# Reading a Two-Helix Interface, One Mutation at a Time

## The starting design and how it sits

The target is a DUF4148 domain-containing protein from Paraburkholderia, and the binder is a minibinder of 65 residues. Structures and binding outcomes alike are computed here; nothing is measured in a lab.

Target sequence: MQRQSIKTASLSFGVALVVATSAHAAPDYADLACQAEAHSAQAIARDRDAGVSKESELRKIMLESEQMPYETAMRARAELPAFVNGLYGKYANVPATDVYPKYLAYCRGQLAKGRGAQ

Starting binder sequence: SLLELLKELLELAIEVDTRETAIKVAFLIADVGAAPPSKPPYTKEEIEKKIEEVKAKREAKKAAQ

The binder meets the target with its first two helices and the loop between them. On helix 1, the binder's L3, L6, K7, L10 and I14 run along the target's D28, Y29, L32, Q35, A36 and H39. In the loop, the binder's D17 forms a salt bridge with the target's R46 and an H-bond to its H39.

Helix 2 mixes two kinds of contact. The binder's R19 forms salt bridges with the target's D47, E57 and E64, and D31 does so with R75. Between them, the binder's I23, A26, F27 and I29 supply a greasy strip, with F27 reaching the target's T72, R75, A76 and L80.

Each round below makes one or more mutations in the running best, which at first is this starting design. Try to guess each outcome before reading the result.

## The target-facing side of helix 2

Round 1. R19 sits at the start of helix 2, facing acidic target residues. What happens with R19->Q, which keeps a polar side chain but drops the charge?

Result: predicted binding is far weaker, and the starting design stays the running best. R19 pairs with the target's D47, E57 and E64; Q19 makes only slight contact around A43, I44, R46, D47 and K60. The pose also shifts, and the binder loses D17's H-bond to H39 and A22's backbone H-bond to S40. Lost charge pairing may contribute, but the shift makes its share hard to judge.

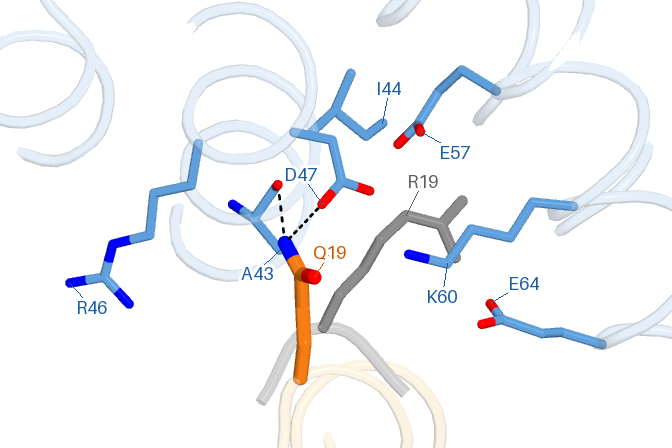
R19->Q in close-up, with the old side chain gray, the new one orange and the target's residues, including D47, E57, K60 and E64, in blue. In every panel, a dashed line is a polar contact in that particular model; the text counts only contacts that most of the models share.

Round 2. Further along helix 2, I29 packs on the target's L32 and A33. Can I29->M, a longer and more flexible greasy side chain, take its place?

Result: the mutation is computed to be highly unfavorable, so I29 stays. The prediction gives no trustworthy placement for the variant, which leaves no new contacts to interpret. One tentative reading is that M fills this space less well than the compact, branched I.

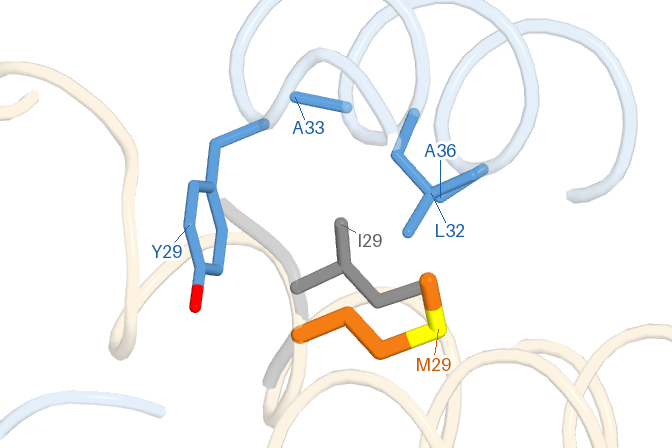
Close-up of I29->M near the target's Y29, L32, A33 and A36.

Round 3. I23 lies in the middle of the helix 2 contact and packs on the target's I44. Does I23->R, long and positively charged, suit the same spot?

Result: the variant scores far below the running best, which is unchanged. Again the binder has no reliable predicted position. The likely difficulty is charge: R23 would have to sit where an uncharged side chain meets greasy I44.

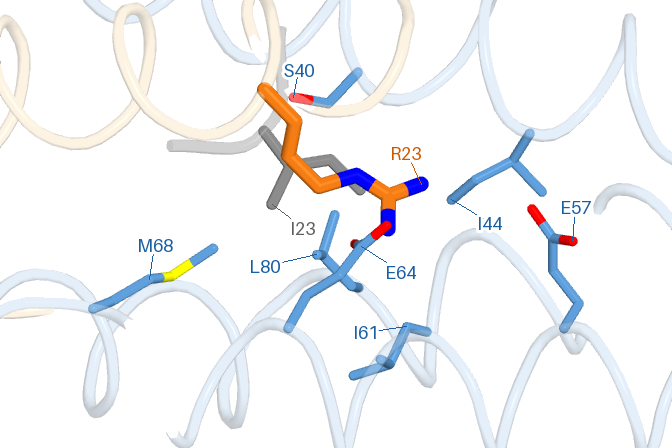
Close-up of I23->R with the target's S40, I44, E57, I61, E64, M68 and L80.

Round 4. A26 is a small residue that packs on the target's A36. What does A26->D do, adding a negative charge to that close contact?

Result: computed binding goes down by a large margin, and A26 is kept. The modelled complex is too uncertain to show what D26 touches. An acidic group is probably a poor match for the small, nonpolar side chain of A36.

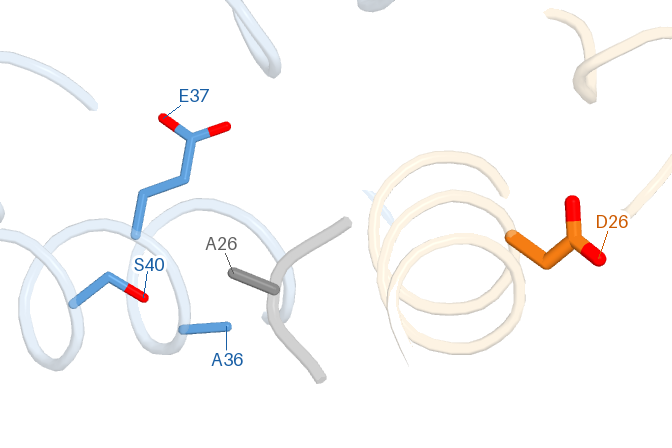
Close-up of A26->D laid onto the earlier design's pose, with the target's A36, E37 and S40.

## The first turn of helix 1

Round 5. L3 packs on the target's D28 and Y29 near the start of the binder. How does L3->F, a larger aromatic side chain, compare?

Result: predicted binding is stronger, and F3 joins the running best. F3 keeps the contacts with D28 and Y29 and adds P27 and L32. Elsewhere, R19 no longer packs on E57, and F27 loses L17. The wider greasy surface of F is a plausible reason for the gain.

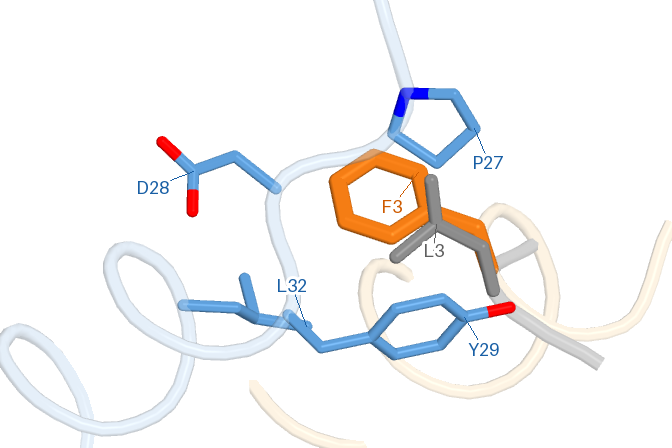
Close-up of L3->F beside the target's P27, D28, Y29 and L32.

## Positions 23 and 19 on helix 2

Round 6. With F3 in place, I23 only grazes the target's S40, I44, E64, M68 and L80. Would I23->Y, bulkier and aromatic, make better use of the site?

Result: it is expected to be a much weaker binder, so I23 remains. Yet Y23 packs on S40, I44, I61 and L80, and the binder's E20 gains packing on E64. The contacts do not explain this outcome; they look richer, not poorer.

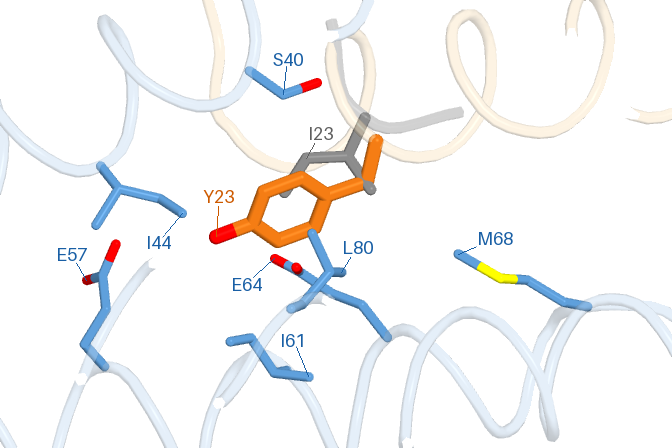
Close-up of I23->Y with the target's S40, I44, E57, I61, E64, M68 and L80.

Round 7. R19 still pairs with the target's D47, E57 and E64, but its charge also lies close to that of K60. What if R19->N trades it for a short, neutral side chain?

Result: predicted binding is about the same, and the running best keeps R19. N19 replaces the salt bridges with H-bonds to D47 and E57. Nearby, E20 packs on E64, and I23 packs on I61 and L80. These contacts, with relief from the like charge of K60, may offset what is lost.

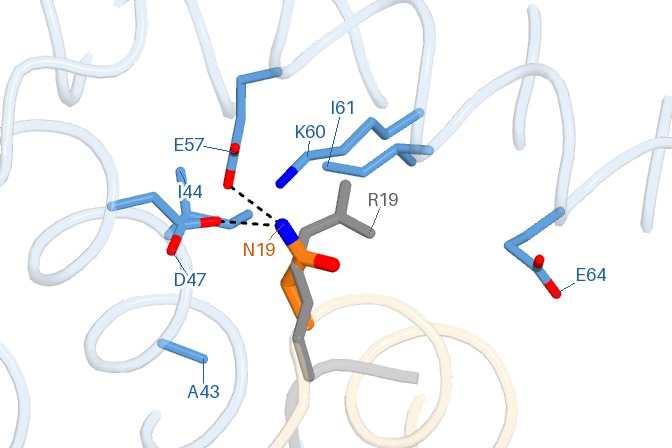
Close-up of R19->N with the target's A43, I44, D47, E57, K60, I61 and E64.

## The end of helix 1, the loop and helix 2

Round 8. A13, near the end of helix 1, makes only light contact with the target's H39. Does A13->S, still small but polar, change anything?

Result: the variant scores level with the running best, so A13 is retained. S13 touches H39 as lightly as before, while E20 gains packing on E64. The likely reason for so little effect is that one small side chain replaces another where contact is slight.

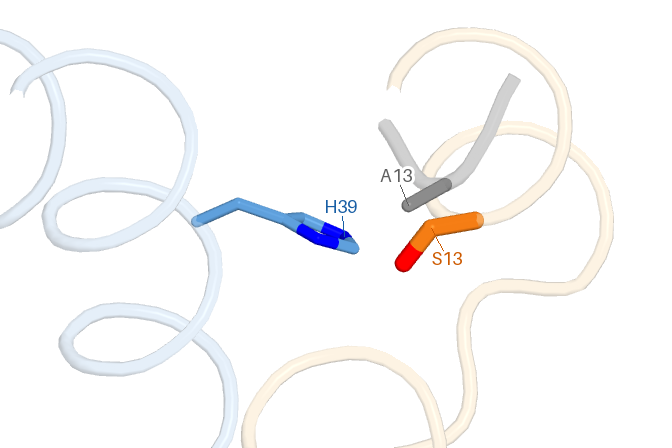
Close-up of A13->S and the target's H39.

Round 9. D17->Q/R19->E/I29->V changes the loop and two points on helix 2 together. Can the interface absorb all three?

Result: the combination is computed to be highly unfavorable, and none of it is carried forward. Before, D17 pairs with the target's R46, R19 with its acidic residues, and I29 packs on L32 and A33. Afterwards no dependable pose remains. E19 would put negative charge near D47, E57 and E64, a probable problem, but the three effects cannot be separated.

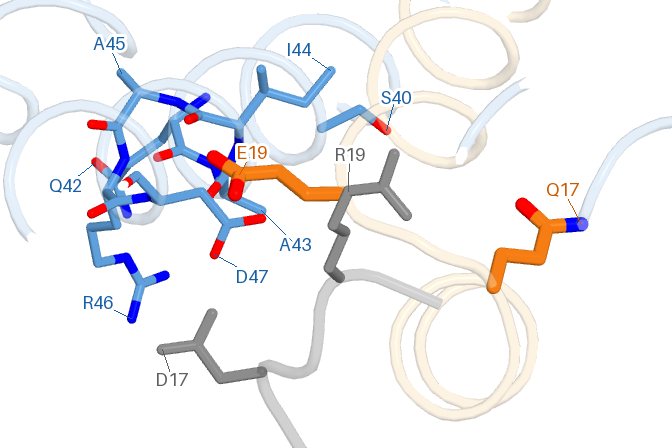
Close-up of D17->Q and R19->E laid onto the earlier design's pose, with target residues S40, Q42, A43, I44, A45, R46 and D47.

Round 10. R19->H/E20->D/D31->K makes three changes on helix 2. D31 starts with an H-bond to the target's T72 and a salt bridge with R75. What does the set do?

Result: predicted binding is far weaker, and the running best does not move. R19's salt bridges and E20's light touch on E64 have no readable replacements, because the new pose is not reliable. K31 would bring positive charge toward R75, which may hurt, though the blame cannot be assigned to one mutation.

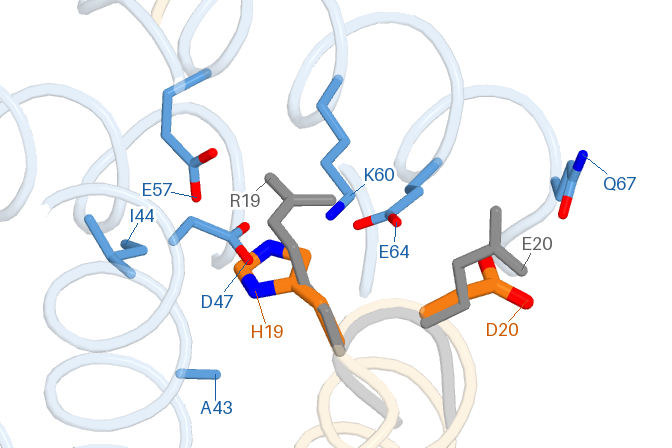
Close-up of R19->H and E20->D with the target's A43, I44, D47, E57, K60, E64 and Q67.

## Both ends of helix 1

Round 11. F3 now packs on the target's P27, D28, Y29 and L32. What if F3->S puts a small polar residue there?

Result: computed binding goes down, and F3 stays. S3 packs only on Y29, although the binder's A34 gains T21. The simplest inference is that S offers too little greasy surface to replace F.

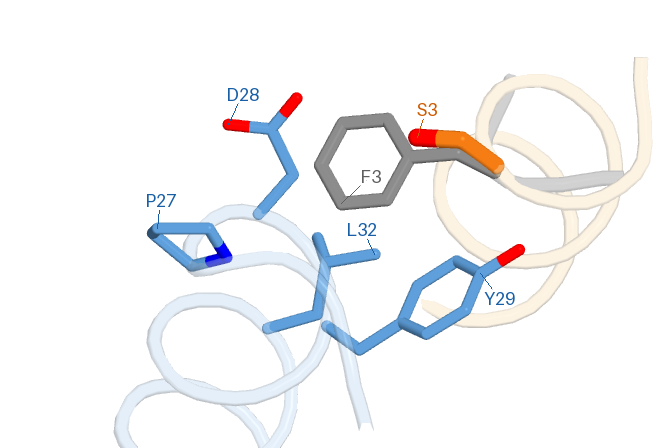
Close-up of F3->S beside the target's P27, D28, Y29 and L32.

Round 12. A13 makes its light contact with the target's H39. Is there room for A13->F?

Result: the variant scores far below the running best, so A13 holds its place. No credible arrangement of the complex emerges. Size is the probable issue, since the much smaller S causes no such drop here.

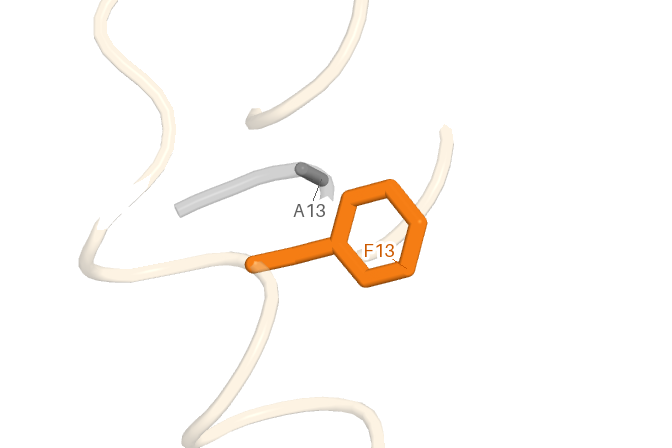
Close-up of A13->F, with no target residue close enough to be drawn.

## The start of helix 2

Round 13. A22 packs on the target's H39, and its backbone H-bonds to S40. What does A22->F bring?

Result: it is expected to be a stronger binder and becomes the running best. F22 packs on both H39 and S40 and keeps the backbone H-bond. I23 gains a backbone H-bond to S40, and A26 packs on E37, while D17 loses its H-bond to H39. The larger aromatic surface probably helps.

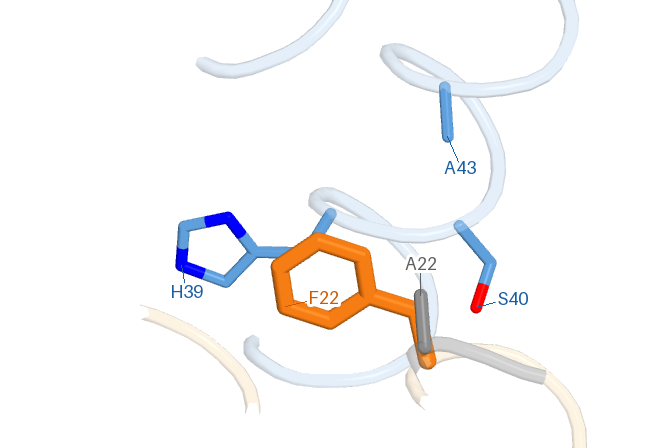
Close-up of A22->F with the target's H39, S40 and A43.

Round 14. F22 is now next door. Does I23->Y fare differently in this setting?

Result: predicted binding is weaker, and I23 is kept. Y23 packs on the target's S40, I44 and L80, and I29 gains Y29. In exchange, the backbone H-bonds of residues 22 and 23 to S40 disappear, along with K24's H-bond to Q67 and D31's to T72. Those lost polar contacts may outweigh the added packing.

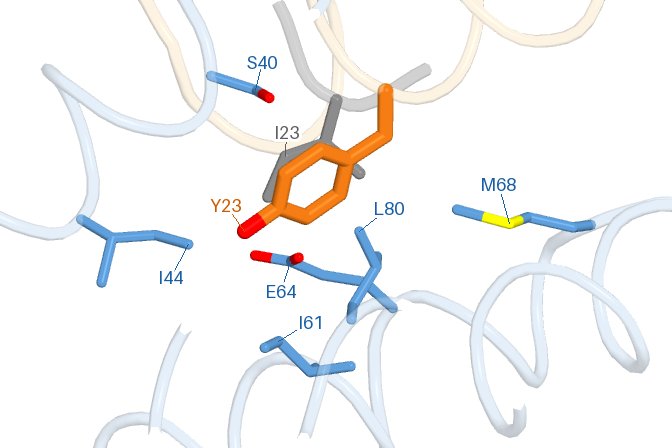
Close-up of I23->Y with the target's S40, I44, I61, E64, M68 and L80.

Round 15. What does R19->Q do now that F3 and F22 are both present?

Result: the variant is on a par with the running best, which keeps R19. R19 packs on the target's A43, I44 and K60 and pairs with D47, E57 and E64; Q19 packs only on A43. The contacts do not explain why so much can be lost at so little predicted cost. The effect of Q19 evidently depends on the surrounding design.

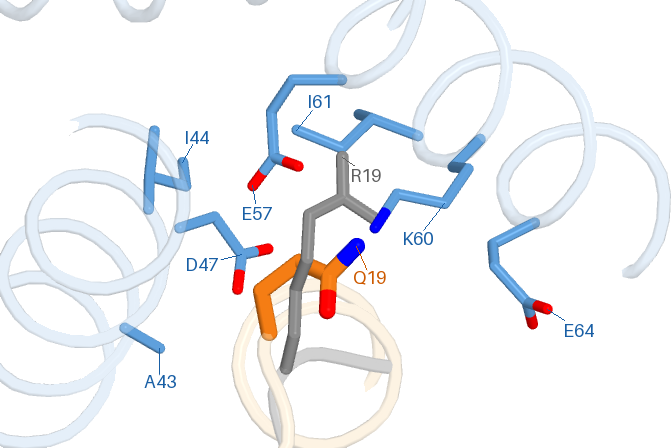
Close-up of R19->Q with the target's A43, I44, D47, E57, K60, I61 and E64.

Round 16. The target's I44 lies near position 19. Can R19->F exploit it by giving up charge for an aromatic ring?

Result: computed binding goes down sharply, and R19 stays. The salt bridges with D47, E57 and E64 are given up, and no firm pose shows what F19 would gain. Losing charge pairing in acidic surroundings is one possible cause, but the contacts cannot confirm it.

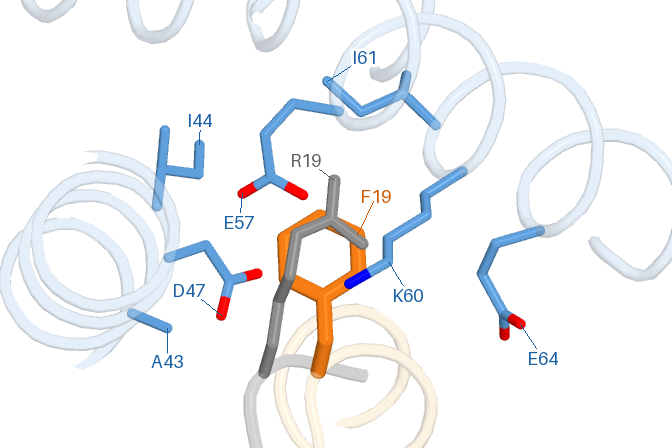
Close-up of R19->F with the target's A43, I44, D47, E57, K60, I61 and E64.

## Across both helices

Round 17. K7->E/R19->F/A30->R combines a charge reversal on helix 1, F at position 19, and a long basic side chain where A30 only grazes the target's A33 and R75. How does the trio do?

Result: predicted binding is stronger, and all three mutations enter the running best. E7 packs on L32 as K7 does. F19 packs on S40, I44, E57, K60, I61 and V84, while R30 packs on A33 and forms salt bridges with E37 and E79. E20 gains a salt bridge with K60, and I23 packs on E64; the backbone H-bonds to S40 are lost. New packing and charge pairing plausibly help, but no round isolates each share.

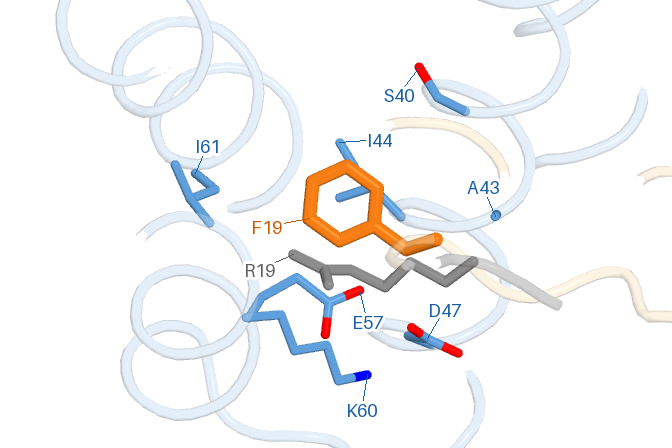
Close-up of R19->F in the triple variant, with the target's S40, A43, I44, D47, E57, K60 and I61.

## The finished design

The last running best is the overall best. It carries F3, E7, F19, F22 and R30, and its predicted binding is far stronger than the starting design's.

Final binder sequence: SLFELLEELLELAIEVDTFETFIKVAFLIRDVGAAPPSKPPYTKEEIEKKIEEVKAKREAKKAAQ

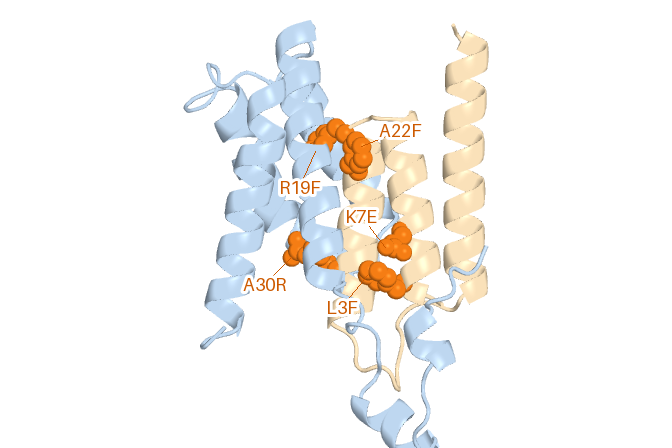
The whole final complex, with the target pale blue, the binder pale orange and the side chains that differ from the start shown as orange spheres.

## What this target wants from a binder

The predictions favor a broad greasy surface at binder position 3, where F reaches the target's P27, D28, Y29 and L32. They also favor F at position 22, against H39 and S40. Position 23 favors I over Y in both settings tried, and R does badly there. Position 29 favors I over M, and small A26 is preferred to D beside A36. Position 13 accepts A or S, but not F.

Position 19 depends on context. N and Q can match R in some backgrounds, while F is favored only alongside E7 and R30. Which partner matters is unresolved.

Charges are best matched to their neighbors: R30 faces the target's E37 and E79, D17 faces R46, and D31 faces R75. The last two are sensible to keep, though their replacements are tested only in combinations. Above all, the predictions advise against judging a mutation by added contacts alone, as Y23 shows.